Reshaping a minibinder against rubrerythrin

The starting design is a 65-residue helical minibinder that rests its first and third helices against rubrerythrin.

Target: MNEMTATNLKSAFGGESMAHMRYLQWGAAAKKEGFPNVANLFTAVAYAEQVHAASHFRELKNEVGDATVTAGAGFGMTNTSENLQGAIDGENHEVGQMYPAFIAVAELQGEKGSVRSFKFAIEAEKTHAALFTTAKAAVDTGKDFAENAVHVCDVCGYTLTGELESDCPVCKVKTDKFTTFSTEGHNCACC

Starting design: DAALVDKLLKESAEVFAEKTGKYTADELYNMMKERHAEYIASGAKKAGDNELFSKVVADILEAVK

Backbone model:
Amino acid sequence: MNEMTATNLKSAFGGESMAHMRYLQWGAAAKKEGFPNVANLFTAVAYAEQVHAASHFRELKNEVGDATVTAGAGFGMTNTSENLQGAIDGENHEVGQMYPAFIAVAELQGEKGSVRSFKFAIEAEKTHAALFTTAKAAVDTGKDFAENAVHVCDVCGYTLTGELESDCPVCKVKTDKFTTFSTEGHNCACC
Amino acid sequence: DAALVDKLLKESAEVFAEKTGKYTADELYNMMKERHAEYIASGAKKAGDNELFSKVVADILEAVK
Repeated sequence: MNEMTATNLKSAFGGESMAHMRYLQWGAAAKKEGFPNVANLFTAVAYAEQVHAASHFRELKNEVGDATVTAGAGFGMTNTSENLQGAIDGENHEVGQMYPAFIAVAELQGEKGSVRSFKFAIEAEKTHAALFTTAKAAVDTGKDFAENAVHVCDVCGYTLTGELESDCPVCKVKTDKFTTFSTEGHNCACC
Repeated sequence: DAALVDKLLKESAEVFAEKTGKYTADELYNMMKERHAEYIASGAKKAGDNELFSKVVADILEAVK
């Protein structure tokens, strides 16, 4: 594998892994603050980031050995409105800056598997940014996120609310390849 | 690491020159060096070295289309 694409996959793995852990922490905080549907949204998107990290890690299967990984991350935990803004900023960075750059390099270097892994991630991150933006708007009026069920594609991390009626628009998998997170169901995969 | 930066920009410029044929590798390398210096001056240092290089490559690829 070309060295720059391998470094970018490791950096994306690190960033997705840190996003996964941050969203679990912000989800726990949202539950304590009386926003259980925001907590469920964070749990669902944390799973989506795990899907992205696993996909990047599979592309690295032949890159054996120890490495120091550097990745950008937003830190802080204050209130749910500010935590949601941190999530929005992180997702927007990935969509607008990081993944477009990684895709451009992977395409130039002919790393087809890496291009697919990054393209699946960027499309899913657009759905995360939109959902977190909607949740923040509700929280800023003193209301919980309206949806108590969130569906995540197990293959690419595409995330939606409402009825799960059609194939994943990104990776085209059937609806039985989605995991549903429900506020009442307590779907914490890391507990 | 400045030496690793310079190596990766040269390698990218050579591949780029072969694919497009519009600019020489030296011309593309100089465009990439200038763009990299602009990112450094703007304070983009928090993105990590690899993301910054990838942004430089992406920007020059778009500019020369």

Binder helix 1 touches target M4 and L108. Helix 3 lies across target M98, A101, F102 and V105 and hydrogen-bonds to N8 and H93. All structures and outcomes here are computed predictions, not laboratory measurements. Each design is built on and compared with the template, the best design so far. Mutations always refer to the binder.

Problem: Binder N50, in helix 3, touches target T7 and hydrogen-bonds to N8. What does N50R do?

Solution: It comes out far behind in the prediction and is dropped. The binder can no longer be placed reliably, perhaps because arginine is too long for this site.

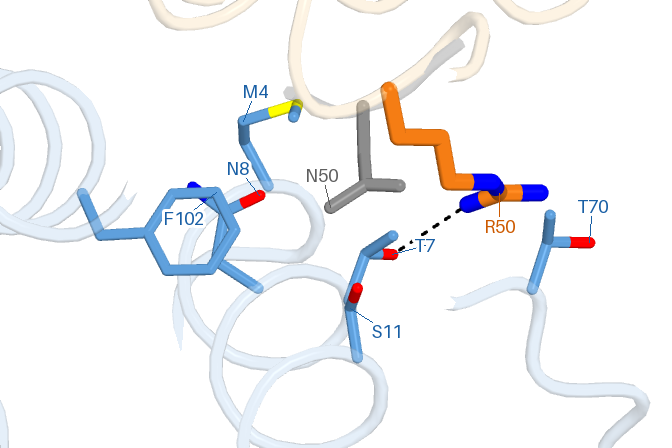
N50R near target T7, N8 and S11, with the old side chain gray, the new one orange and target residues blue. Throughout, dashed lines are the polar contacts of just the one model drawn; the description keeps to bonds found in a majority of the models.

Problem: Binder E51, in helix 3, hydrogen-bonds to target H93 and lies against M98 and F102. How does E51T fare?

Solution: It is predicted to be severely damaging, and the template stays. No dependable pose emerges. Threonine may be too short to reach H93 and too polar to compensate on the hydrophobic patch.

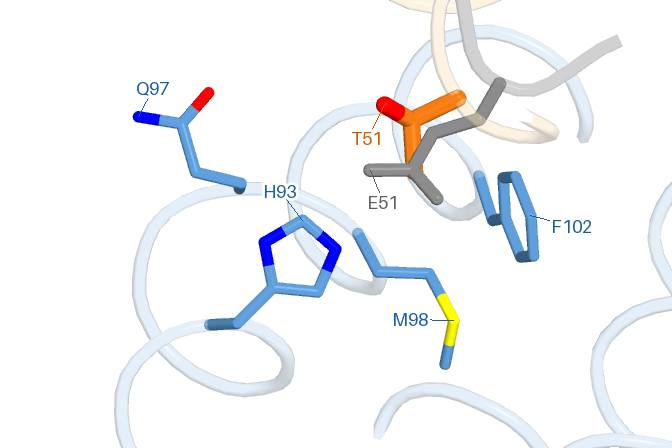
E51T beside target H93, M98 and F102.

Problem: Binder V15, in helix 1, touches target L108, while E51 meets target H93, M98 and F102. What follows from V15G/E51A?

Solution: The pair falls far behind in the prediction and is discarded. Its placement is uncertain. Both mutations remove contact surface, and glycine can loosen a helix, so either could be responsible.

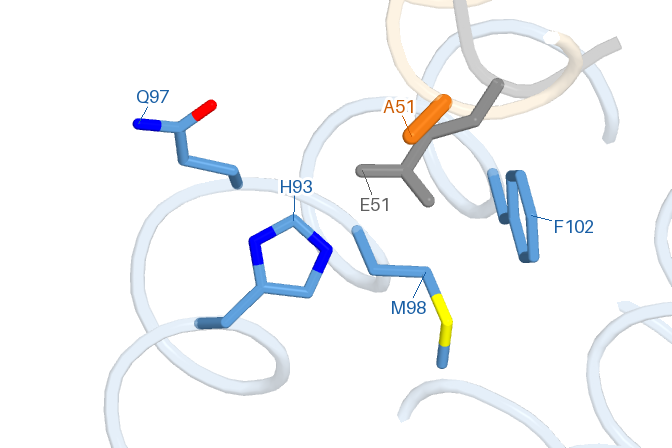
E51A beside target H93, M98 and F102.

Problem: Binder L8, in helix 1, rests on target M4. What happens with L8W?

Solution: The prediction puts it far ahead, and it becomes the template. Tryptophan covers target M4 and T7, and its broad ring probably buries more surface. Binder K7 gains a salt bridge to target E3, while binder K55 leaves target Q97.

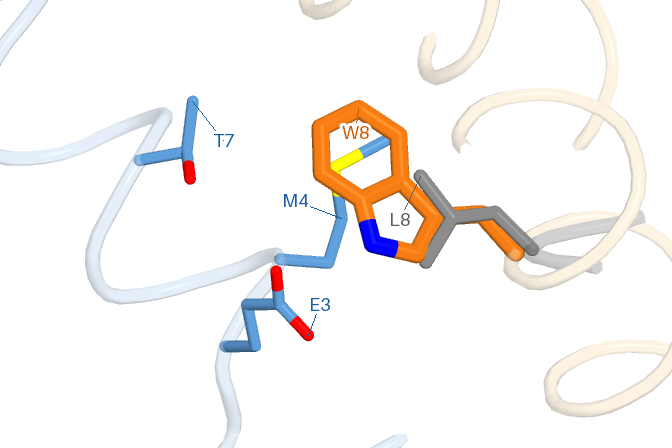
L8W with target E3, M4 and T7.

Problem: Binder N50 still meets target T7 and N8. How does N50L compare?

Solution: It comes out behind in the prediction and is not kept. Leucine only grazes T7 and cannot hydrogen-bond to N8, and binder F53 loses target M4. Leucine seems to offer too little packing in exchange for the bond.

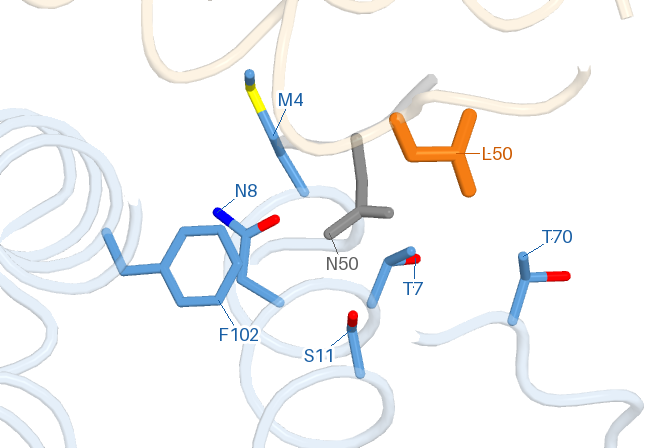
N50L near target T7, N8 and S11.

Problem: Binder V15 and F16, in helix 1, both lean on target L108. What does V15L/F16L do?

Solution: The pair is predicted to be advantageous and is carried forward. Both leucines still touch L108. They may fit around it more comfortably, but the contacts show neither why nor which matters.

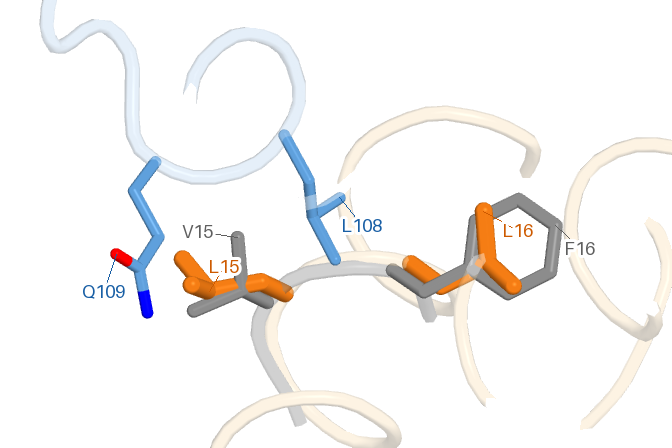
V15L/F16L beside target L108 and Q109.

Problem: Binder W8 now covers target E3, M4 and T7, and L61 in helix 3 brushes target A104. What about W8R/L61I?

Solution: The design is about level in the prediction, so the template stands. R8 hydrogen-bonds to target T7, I61 meets target A104 and L108, and binder F53 loses target M4. The new contacts may offset the missing ring.

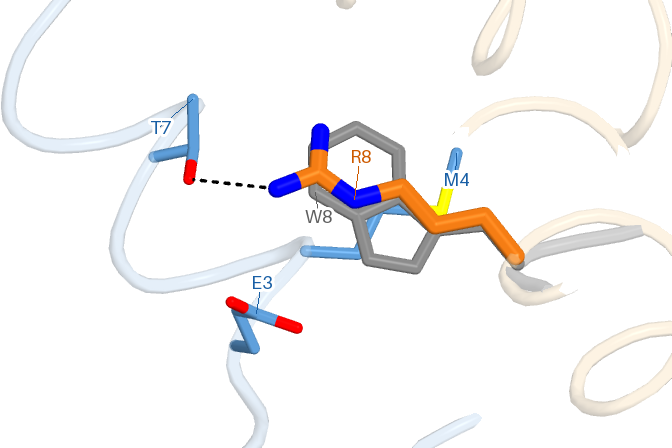
W8R with target E3, M4 and T7.

Problem: Binder L15 touches target L108, and E51 engages target H93, M98 and F102. How does L15H/E51Q fare?

Solution: It is predicted to be damaging and is set aside. Those contacts persist, and binder A58 gains target A101, so contacts do not explain the loss. Histidine's polarity or the removed charge could contribute.

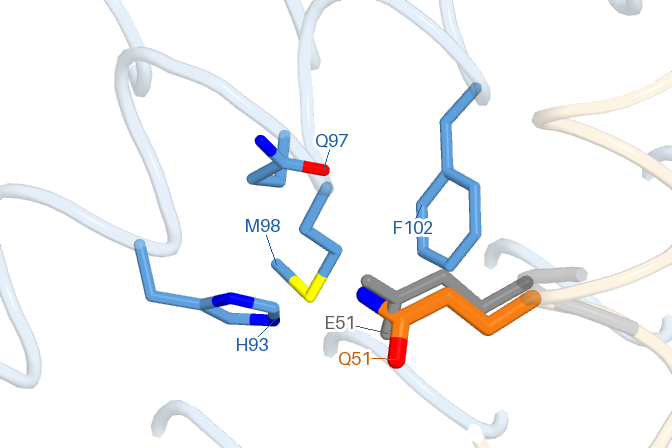
E51Q beside target H93, M98 and F102.

Problem: Binder S54, in helix 3, hydrogen-bonds to target N8 and sits against A101 and F102. What does S54N change?

Solution: It lands far behind in the prediction, and serine stays. Asparagine keeps those contacts and adds target V105, and binder A58 reaches target A101, but binder E51 loses target M98 and F102. The extra bulk probably shifts the helix.

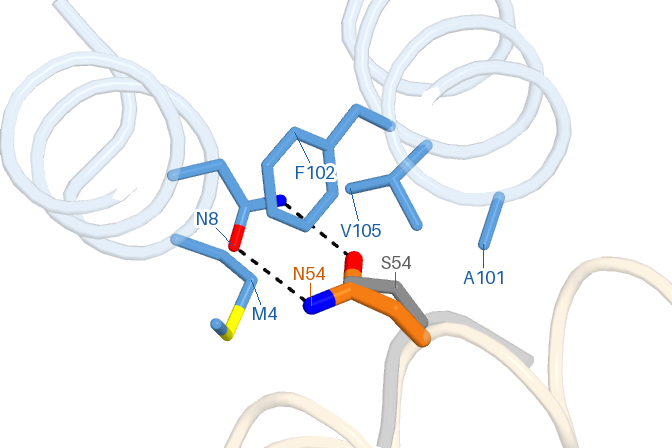
S54N among target N8, A101, F102 and V105.

Problem: With binder N50 touching target T7 and bonded to N8, what does N50I do?

Solution: It is predicted to be tolerated, leaving the template unchanged. Isoleucine keeps T7 but loses the bond. Binder E51 and A58 gain packing against target H93 and A101 respectively, while binder F53 loses target M4. Isoleucine's branching may allow the compensating fit that leucine lacks.

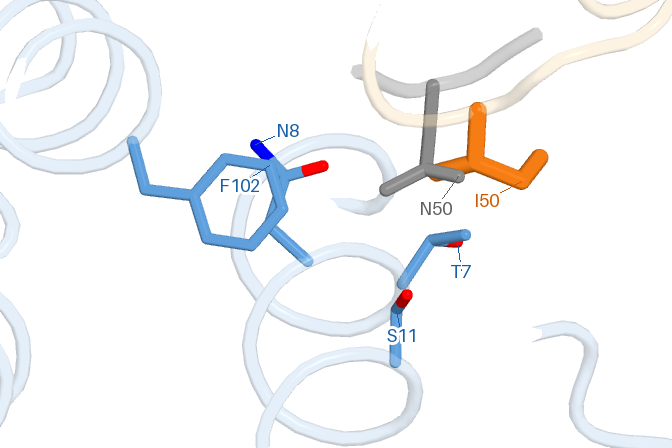
N50I near target T7, N8 and S11.

Problem: Binder F53, in helix 3, lies against target M4. How does F53V compare?

Solution: Valine comes out ahead in the prediction and joins the template. It also touches M4, so the contacts give no clear reason. A smaller side chain may fit more easily where binder W8 shares that methionine.

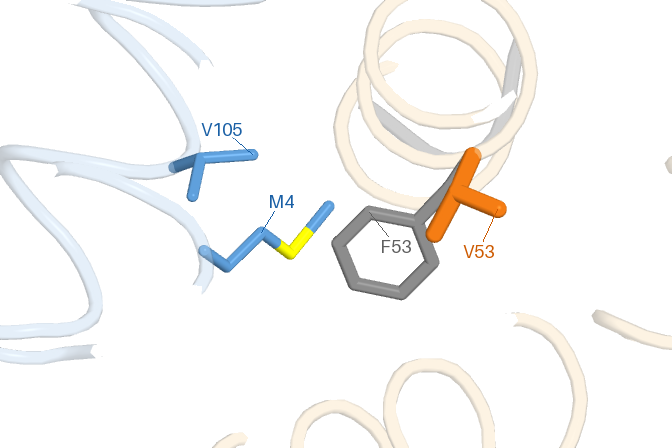
F53V with target M4 and V105.

Problem: Binder S12, in helix 1, skims target M4 and L108. What follows from S12T?

Solution: The prediction is essentially unchanged, and serine remains. Threonine sits more fully against L108, apparently adding too little to matter.

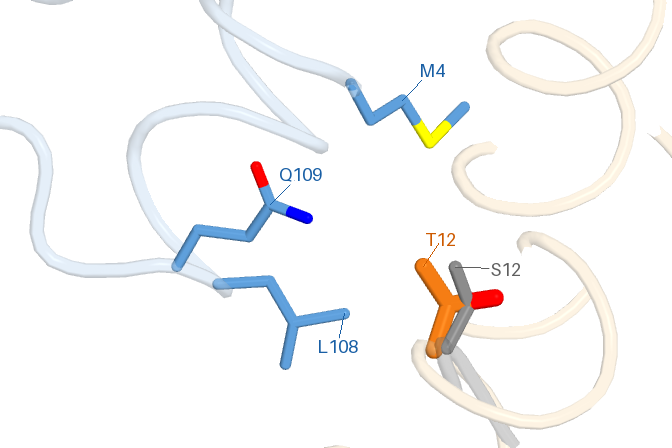
S12T near target M4, L108 and Q109.

Problem: Binder E51 still bonds to target H93 and touches M98 and F102. What happens with E51V?

Solution: It is predicted to be tolerated, though not adopted. Valine keeps only F102, while binder L16 regains target L108 and binder K55 loses target A101. Hydrophobic valine may suit this patch better than threonine, but the template has also changed since that design.

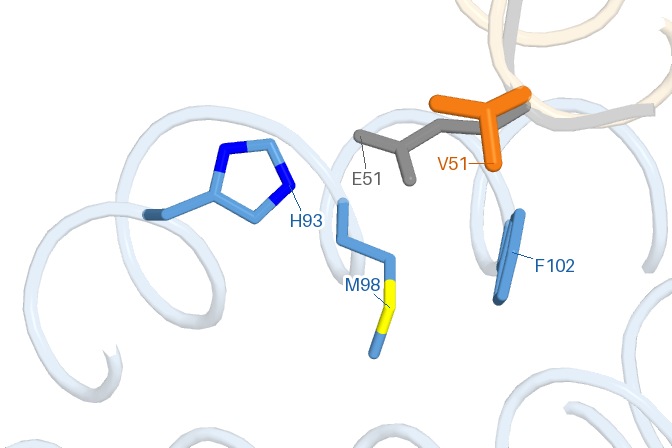
E51V beside target H93, M98 and F102.

Problem: Binder L4, in helix 1, scarcely reaches target E3. What does L4I do?

Solution: It roughly ties in the prediction, and the template holds. Isoleucine makes the same marginal contact, suggesting a peripheral position.

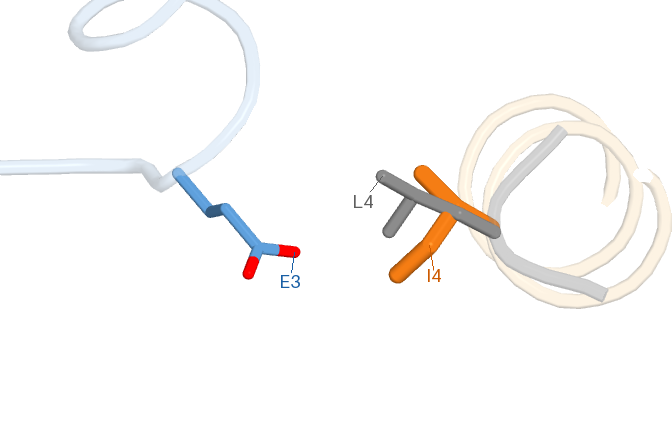
L4I near target E3.

Problem: Binder L15 touches target L108 and Q109, and S54 meets target N8, A101 and F102. How does L15Y/S54R fare?

Solution: The pair is predicted to be severely damaging and is dropped. No reliable complex results. Crowding by arginine would agree with S54N, although tyrosine may share the blame.

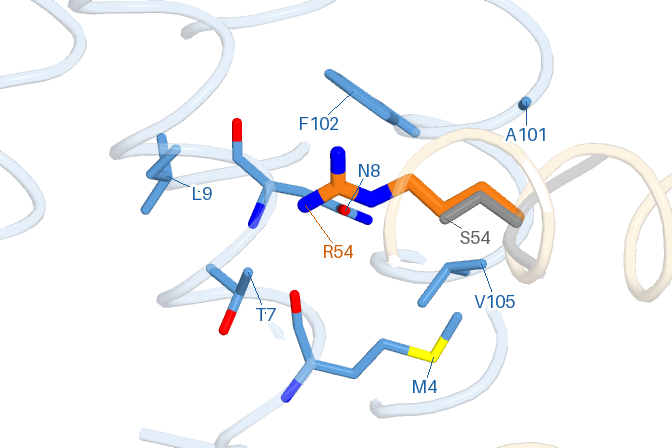
S54R, laid onto the earlier design's pose, among target N8, A101, F102 and V105.

Problem: Binder K46, in a loop, grazes target G72, and A58 in helix 3 lightly touches target A101 and A104. What about K46F/A58L?

Solution: It comes out ahead in the prediction and becomes the template. F46 rests on target Q97, and L58 covers target P100, A101 and A104. Binder A47 reaches target A71, and binder N50 and E51 gain hydrogen bonds to target S11 and Q97 respectively. Binder K55 loses its bond to target Q97 and its contact with A101. Filling spare room probably helps, but neither mutation is tested alone.

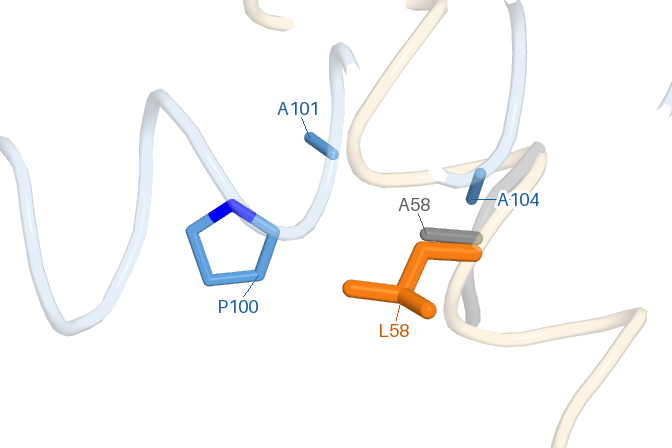
A58L against target P100, A101 and A104.

The best design overall carries L8W/V15L/F16L/K46F/F53V/A58L. It comes out far ahead of the start in the prediction, with a confidently modelled interface.

Final design: DAALVDKWLKESAELLAEKTGKYTADELYNMMKERHAEYIASGAKFAGDNELVSKVVLDILEAVK

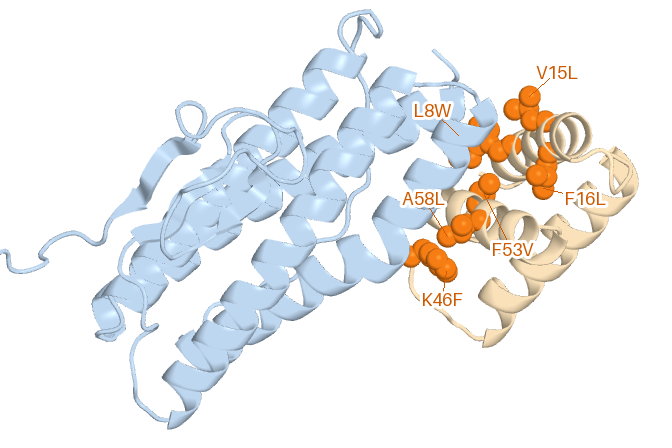
The final complex, with the target pale blue, the binder pale orange and side chains that differ from the start as orange spheres.

Against this target, the predictions favor hydrophobic cover around a compact polar center. They prefer binder tryptophan at 8 and valine at 53 over target M4, and the leucine pair at 15 and 16 around target L108. Binder F46 and L58 together extend the cover from target Q97 to A104, while binder V57 rests on target V105.

At the center, they favor a small serine at binder 54, bonded to target N8. Position 50 accepts asparagine or isoleucine, and 51 takes glutamate or, in a later template, valine. They argue against larger residues at 54, arginine or leucine at 50, threonine at 51, and trimming 15 and 51 together to glycine and alanine.